# Substitutions in a minibinder against a Marasmiaceae ABM domain-containing protein

The target is an ABM domain-containing protein from Marasmiaceae.

Target sequence: MPITEFATLTFNTPISTAPLPELLQHLSTNQSAWSGYPLLFFVDTSDPNIIYLVSGWESVAAHQKWIESNENQELLRLFGPYVEITGFSHLEVNFDEVPREQGFLTVSKGDVDTGDSDSEAVWSGSGADLEDEKRPIFRLMFYHDMLASAEGIIMMRRLSNL

Starting binder sequence: MSDEGLTPEEKREKREAKMWRLFKEFYMFLFSYMKDNNGGEISPEEFKRLMKEFKARAKKELEKQ

Structure prediction before any mutation:
């Protein structure tokens, strides 16, 4: 099964600021062509400088070949002045099952009870952090509408035009 | 800690987790290195050198299992 990448990119400017929309489109196009999986973008609903990436990879070797590519190197160089990678995980979540069309996402780590927010999700999936020997569980939950602010939960809105 | 008593499947899972952890460490190091040098620019020669060093370290780490 393809695993799920979950990454956090923190920008020093809102991602609507040129040249970032074009760079994000190039990232989406080139990474998805290389991996064979769509690259899904989400913005933090409380901070327009933070985006989240959700994508699929067949293996470590497949992802490693992408970062070795000239295309990825050029993208990293172009993004470098604007961004810091502030989160980066690979999850034992079957990316073939991850929704492509839902407009809102939350990601939580550990055994946090999300009670009422679980009942509002239209899809949920969970899996271990593959890089951590303690194998903490991440939970992805997709929603039709934005939830009211909840303790310890970051609401992410899909950027569907990328 | 020894792999003694692990099933073949458990050994494979431990090796895969180590590979993902090492990949993450390298990617985060590479990105940080690029930001510290020439505003995110790195020559193809520097990139190949860093990749070679990472692959050598990863091989050593995986052999410790």
């Amino acid at each position: 099964m393809p695993i799920t990448e979950f990454a956090t990119l923190t920008f020093n400017t809102p991602i609507s600021t040129a040249p970032l929309p074009e760079l994000l489109q190039h990232l989406s196009t080139n990474q998805s062509a290389w991996s064979g999986y769509p690259l899904l973008f989400f913005v933090d609903t409380s901070d327009p400088n933070i985006i989240y990436l959700v994508s699929g990879w067949e293996s470590v070797a497949a992802h490693q070949k992408w970062i070795e590519s000239n295309e990825n190197q050029e993208l990293l160089r172009l993004f470098g002045p604007y961004v810091e990678i502030t989160g980066f995980s690979h999850l034992e979540v079957n990316f073939d099952e991850v929704p492509r069309e839902q407009g809102f996402l939350t990601v939580s780590k550990g055994d946090v009870d999300t009670g009422d927010s679980d009942s509002e999700a239209v899809w949920s999936g969970s899996g271990a952090d593959l890089e951590d020997e303690k194998r903490p569980i991440f939970r992805l939950m997709f929603y039709h509408d934005m939830l009211a602010s909840a303790e310890g939960i970051i609401m992410m809105r899909r950027l569907s035009n990328l | 800690m020894s792999d003694e008593g692990l099933t073949p499947e458990e050994k494979r899972e431990k090796r895969e987790a180590k590979m993902w952890r090492l990949f993450k460490e390298f990617y985060m190091f590479l990105f940080s290195y690029m930001k510290d040098n020439n505003g995110g620019e790195i020559s193809p020669e520097e990139f190949k050198r860093l990749m070679k060093e990472f692959k050598a370290r990863a091989k050593k780490e995986l052999e410790k299992q």

All structures and outcomes here are computed predictions, and none comes from an assay.

## 1. What happens when the binder takes M34Y and F47S?

The pair is predicted to be deleterious relative to the starting design, our first baseline, which is kept. Binder M34, in helix 1, lies against target L76 and R77, while F47, in helix 2, meets target E68 and Q73. The variant cannot be placed reliably, so its contacts offer no explanation.

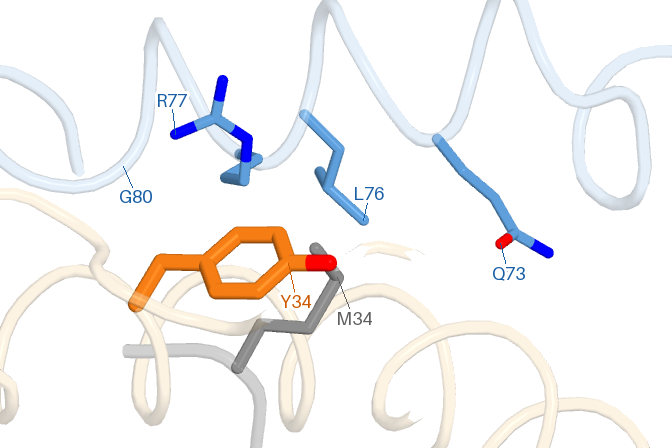
M34Y is shown near target Q73, L76, R77 and G80, with the old side chain gray, the new one orange and target residues blue. The close-ups each come from a single predicted structure, whose polar contacts are dashed; the text goes by what most predictions agree on, which may be fewer bonds.

## 2. How do K24N and M28W fare?

Predicted binding is weaker, and neither substitution is kept. In helix 1, binder K24 hydrogen-bonds to the backbone of target F88, and M28 covers target I85 and F88. Asparagine may be too short for that bond, but the variant's placement is too uncertain to tell.

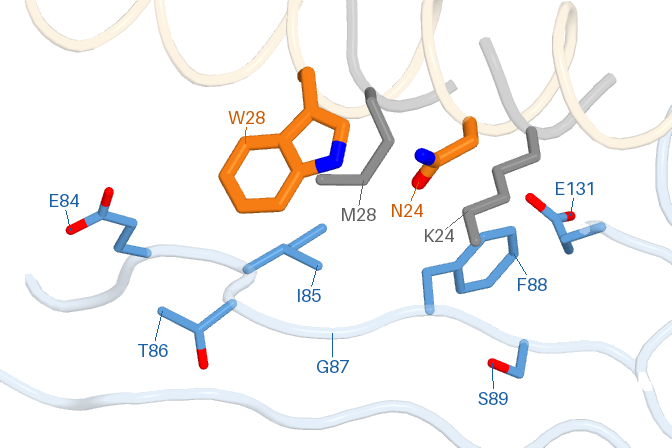
K24N and M28W are shown beside target E84 to S89 and E131.

## 3. What do W20T and Y27L do?

Together they are predicted to be deleterious, so the baseline stays. Binder W20 spans target I3, S59, V60, H90, L130 and E131, whereas threonine reaches only V60 and E131. Farther along helix 1, leucine keeps Y27's contacts with target I67 and F88 but loses L76 and I85. The smaller side chains probably leave hydrophobic surface uncovered.

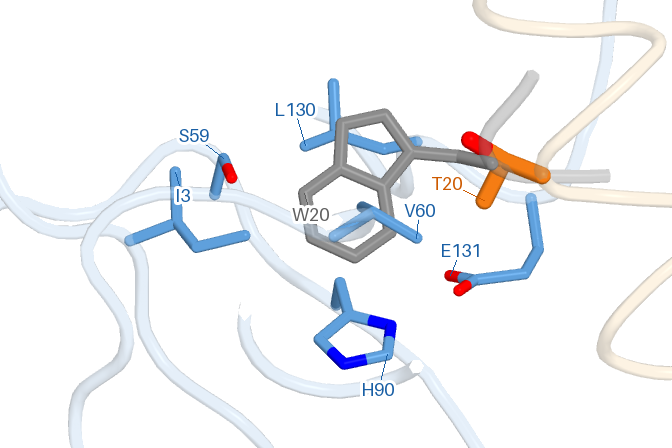
W20T is shown among target I3, S59, V60, H90, L130 and E131.

## 4. What follows from K24V with M51H?

Predicted binding is much weaker, and the variant is dropped. Valine cannot form binder K24's side-chain hydrogen bond to target F88, and histidine replaces a flexible helix 2 methionine resting on target I67 and E68. Without a dependable model of the complex, the cause remains open.

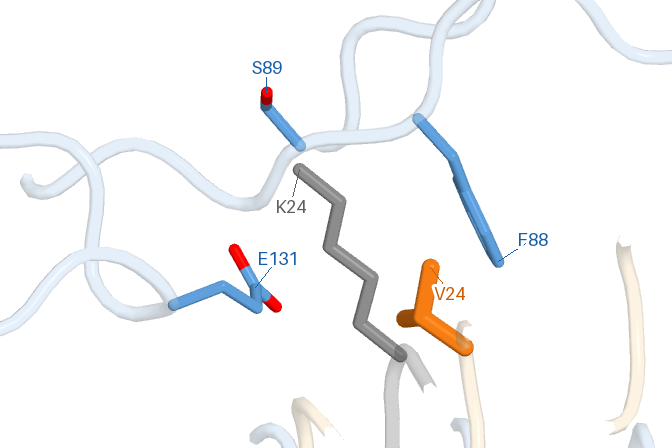
K24V is shown near target F88, S89 and E131.

## 5. What is the effect of E13R and F23I?

This helix 1 pair is predicted to be highly beneficial and becomes the baseline. Binder I23 keeps phenylalanine's contacts with target H63, Q64 and I67 while giving up V60, F88 and H90. New hydrogen bonds join binder Y27 to target H63 and binder R21 to the backbone of target E131, although binder K35 loses its bonds to the target backbone.

The smaller residue may let the helix settle more closely. E13 had no lasting contact, and R13 sits near the similarly positive target R135, which does not explain a gain. Neither substitution is tested alone.

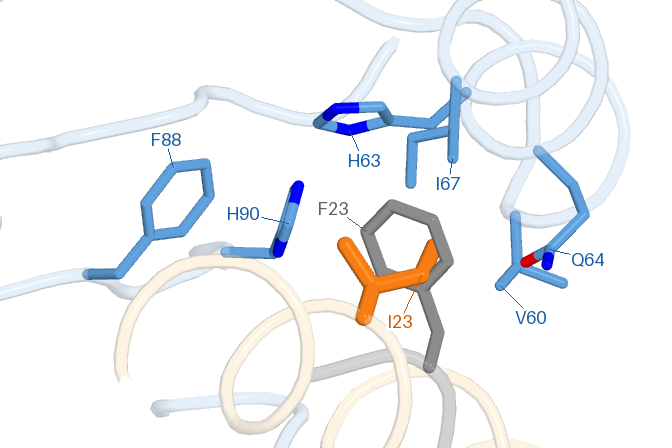
F23I is shown with target V60, H63, Q64, I67, F88 and H90.

## 6. How does the binder respond to R21A and F31H?

The pair is predicted to be strongly deleterious and is discarded. In helix 1, alanine loses binder R21's salt bridge to target E133 and its hydrogen bond to the E131 backbone. H31 bonds to the backbone of target V83 but gives up phenylalanine's contacts with L76, F79 and G80. A polar ring probably suits this greasy patch poorly, though either change could be responsible.

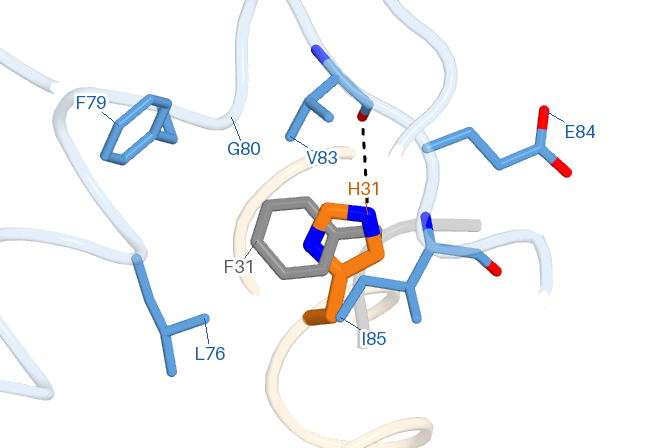
F31H is shown with target L76, F79, G80, V83, E84 and I85.

## 7. What comes of F26L and P44E?

The baseline stays, because predicted binding is far weaker. Binder L26 still touches target I67 but no longer L76. In helix 2, glutamate loses P44's contact with target R77 and forms no lasting salt bridge in return. Binder Y27's bond to target H63 also disappears, hinting at a wider shift.

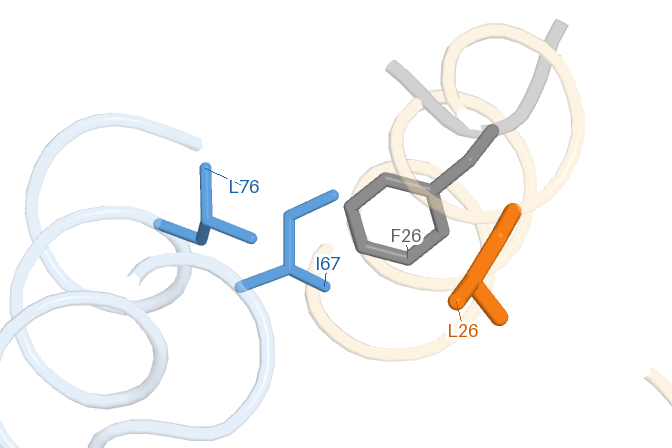
F26L is shown beside target I67 and L76.

## 8. What about M28Y with K55Y?

These substitutions are predicted to be neutral and are not adopted. Binder Y28 retains target I85 and F88, adds G87 and hydrogen-bonds to the F88 backbone. In helix 2, Y55 trades lysine's salt bridge with target E68 for simple contact. Gain and loss may cancel, or both may be small.

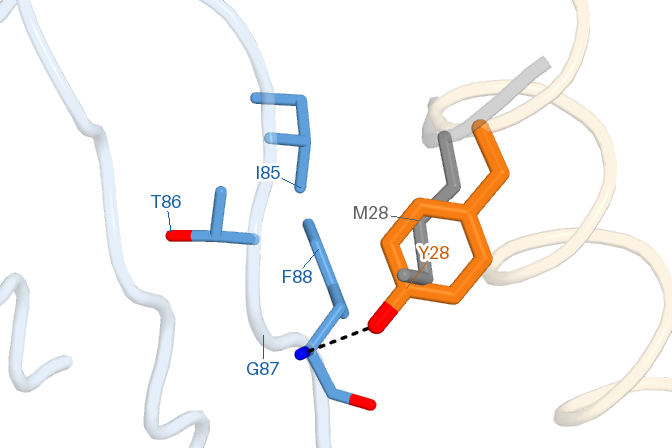
M28Y is shown along target I85, T86, G87 and F88.

## 9. How do F26Q and F47L compare with the baseline?

Predicted binding is about the same, and the baseline is retained. Binder Q26 only grazes target I67, while L47 keeps target Q73 but loses L76 and R77. Neither ring seems essential, which suggests that losing F26's contact with L76 does not by itself explain variant 7.

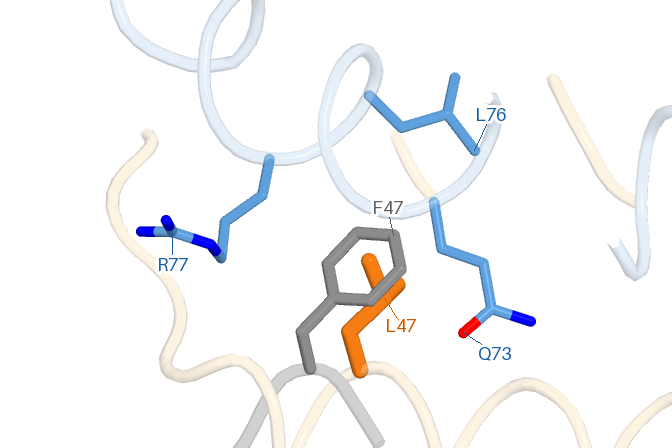
F47L is shown near target Q73, L76 and R77.

## 10. What results from M28F and M34L?

Predicted binding is stronger, and this variant becomes the baseline. Binder F28 extends methionine's contacts with target I85 and F88 to T86 and G87, while L34 only brushes target L76 and G80. A flat ring plausibly suits the target strand, but tyrosine made similar contacts in a neutral variant, so F28 cannot take sole credit.

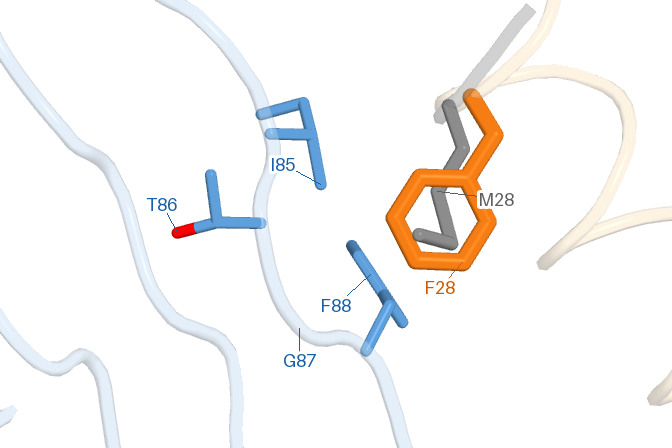
M28F is shown along target I85, T86, G87 and F88.

## 11. What happens with G39R and M51L?

A strongly deleterious effect is predicted, and both are set aside. In the binder's loop, R39 makes only glancing contact with target P81, much as glycine did. Position 51 moves from target Q73 to E68, and binder F26, F28 and F31 lose target L76, T86 and F79, respectively. The binder may be sitting differently.

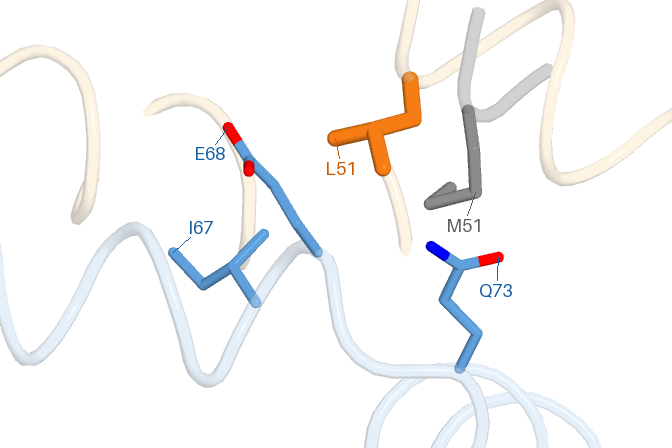
M51L is shown with target I67, E68 and Q73.

## 12. How do Y27W and F31L fare?

Predicted binding becomes much weaker, leaving the baseline in place. Binder W27 keeps the hydrogen bond to target H63 and adds contact with W66, N72 and I85. L31, however, retains only I85 from the target patch that phenylalanine covered. Together with variant 6, this suggests that position 31 needs a large hydrophobic ring, although tryptophan could also be crowding its site.

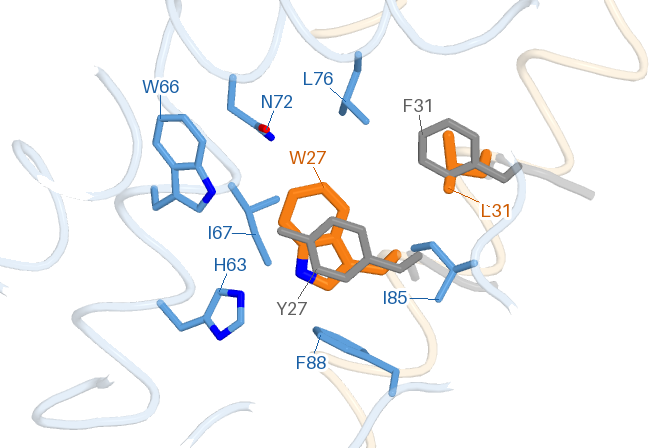
Y27W and F31L are shown with target H63, W66, I67, N72, L76, I85 and F88.

## 13. What do M19R and K48Q do?

The predicted effect is neutral, so neither is carried forward. Binder R19, in helix 1, touches target V60 as methionine did, presumably through its aliphatic stem. Position 48, in helix 2, makes no persistent target contact as either lysine or glutamine.

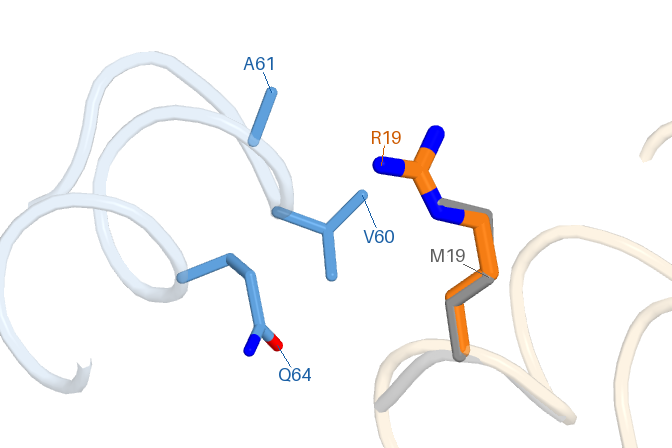
M19R is shown near target V60, A61 and Q64.

## 14. What if M19R is paired with G39R?

This combination is predicted to be deleterious and is not kept. Binder R19 gains a hydrogen bond to target Q64, and R39 bonds to the backbone of target G80 and V83, but binder F31 loses target F79. Since M19R was tolerated in variant 13, G39R is the likelier cause, despite its new bonds.

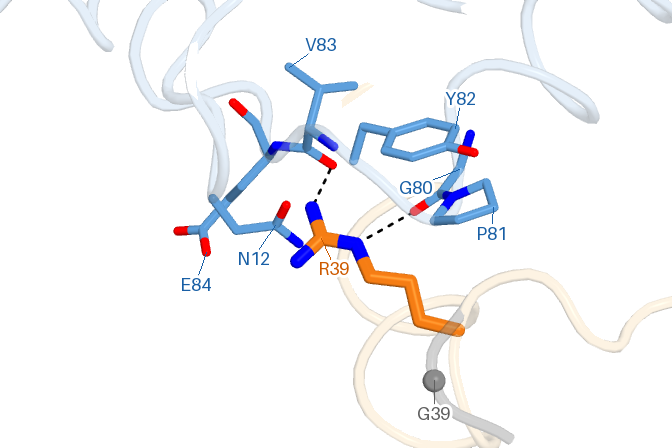
G39R is shown near target N12 and G80 to E84.

## 15. What is the effect of W20A and E41P?

Much weaker binding is predicted, and the baseline holds. Binder A20 loses tryptophan's reach to target I3, S59 and H90, and binder R21's bond to target E131 disappears. In the loop, position 41 moves from target P81 to R77. As in variant 3, a small residue at 20 probably leaves its site underfilled.

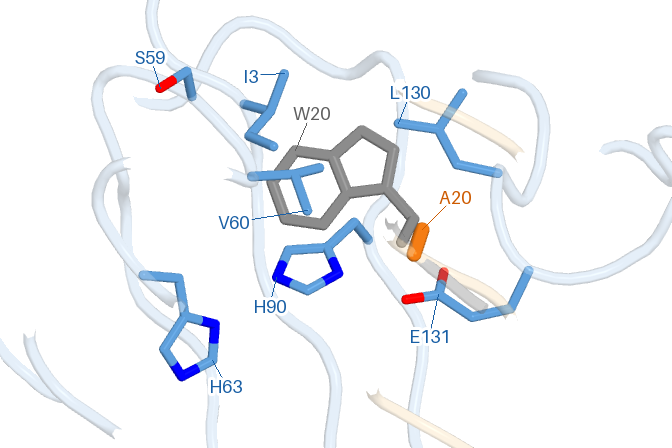
W20A is shown among target I3, S59, V60, H63, H90, L130 and E131.

## 16. What follows from F28N and G39W?

The pair is predicted to be neutral and is not adopted. Binder N28 loses F28's hold on the target strand, while W39 lies against target R77, G80 and P81 and forms a backbone hydrogen bond to R77. The loop contacts may offset the loss. Evidently the predictions require neither a ring at 28 nor glycine at 39.

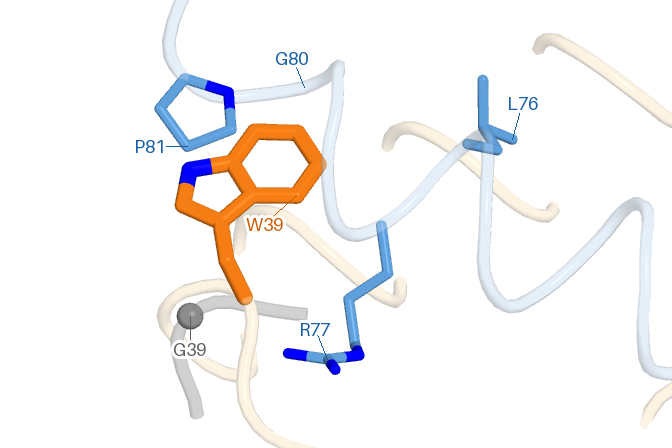
G39W is shown with target L76, R77, G80 and P81, with the old binder overlaid on the new pose.

## 17. How does the binder respond to W20Y and I23L?

These substitutions are predicted to be highly deleterious and are discarded. Binder Y20 keeps tryptophan's contacts except target S59. L23 retains target I67 but loses V60, H63 and Q64, and binder Y27's bond to H63 is gone. Leucine branches farther from the backbone than isoleucine, so shape may matter here, though the two changes cannot be separated.

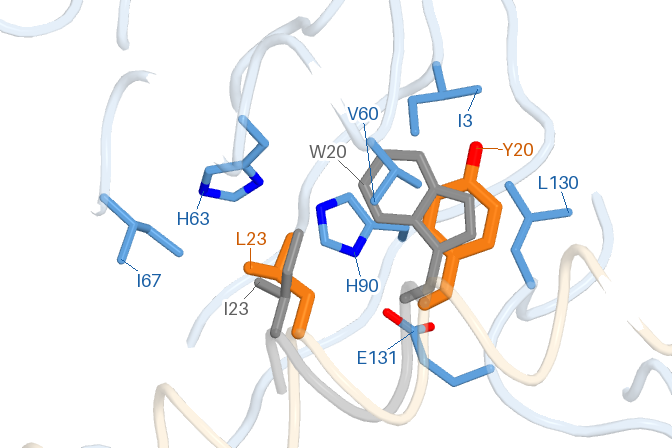
W20Y and I23L are shown with target I3, V60, H63, I67, H90, L130 and E131.

## 18. What comes of G40A and K55E?

Predicted binding is far weaker, so the baseline remains. Binder K55's salt bridge with target E68 gives way to neighbouring negative charges. Because tyrosine was tolerated here, repulsion is a likelier explanation than the lost bridge. A40 only skims target P81, but replacing glycine could also strain the binder's loop.

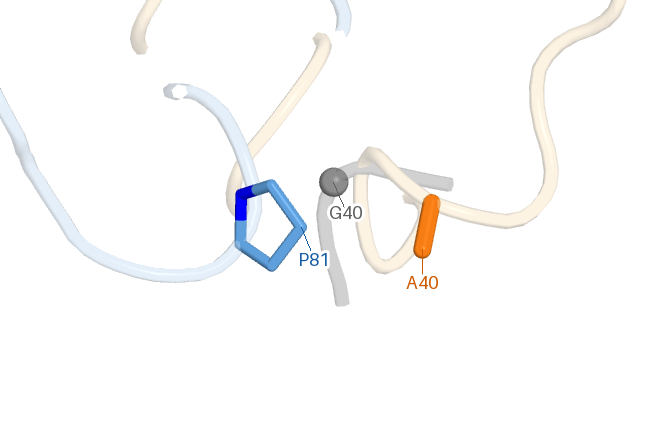
G40A is shown beside target P81, with the old binder overlaid on the new pose.

## What does this target want from a binder?

The best design is variant 10, carrying E13R, F23I, M28F and M34L. Its predicted binding is much stronger than that of the starting design, and its interface is modelled with confidence.

Final binder sequence: MSDEGLTPEEKRRKREAKMWRLIKEFYFFLFSYLKDNNGGEISPEEFKRLMKEFKARAKKELEKQ

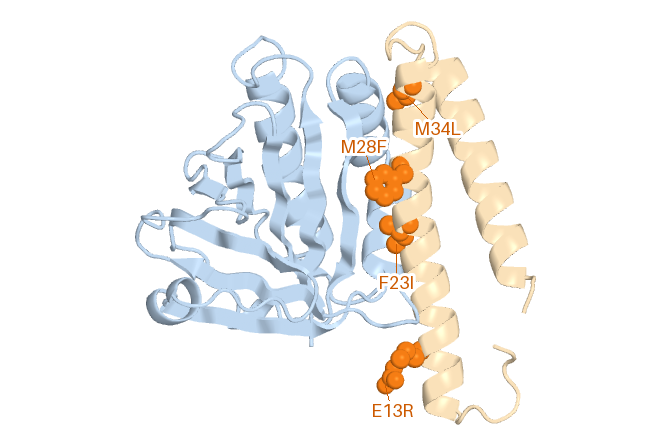
The final complex is shown with the target pale blue, the binder pale orange and side chains that differ from the start as orange spheres.

Substitutions came in pairs, so preferences at single positions are inferences. The predictions favor a largely hydrophobic face on binder helix 1: tryptophan at 20 between target I3, V60, H90 and L130, isoleucine at 23 against H63, Q64 and I67, tyrosine at 27 bonding to H63, and phenylalanine at 31 over L76, F79, V83 and I85. Phenylalanine at 28 suits the target strand from I85 to F88 but is replaceable. Binder positions 19, 26, 47 and 48 allow some variation.

Around that face, the predictions favor keeping binder R21 by target E131 and E133, K24 by F88, and M51 by Q73. They disfavor smaller side chains at 20 or 31, arginine at loop position 39, and a negative charge at 55 facing target E68.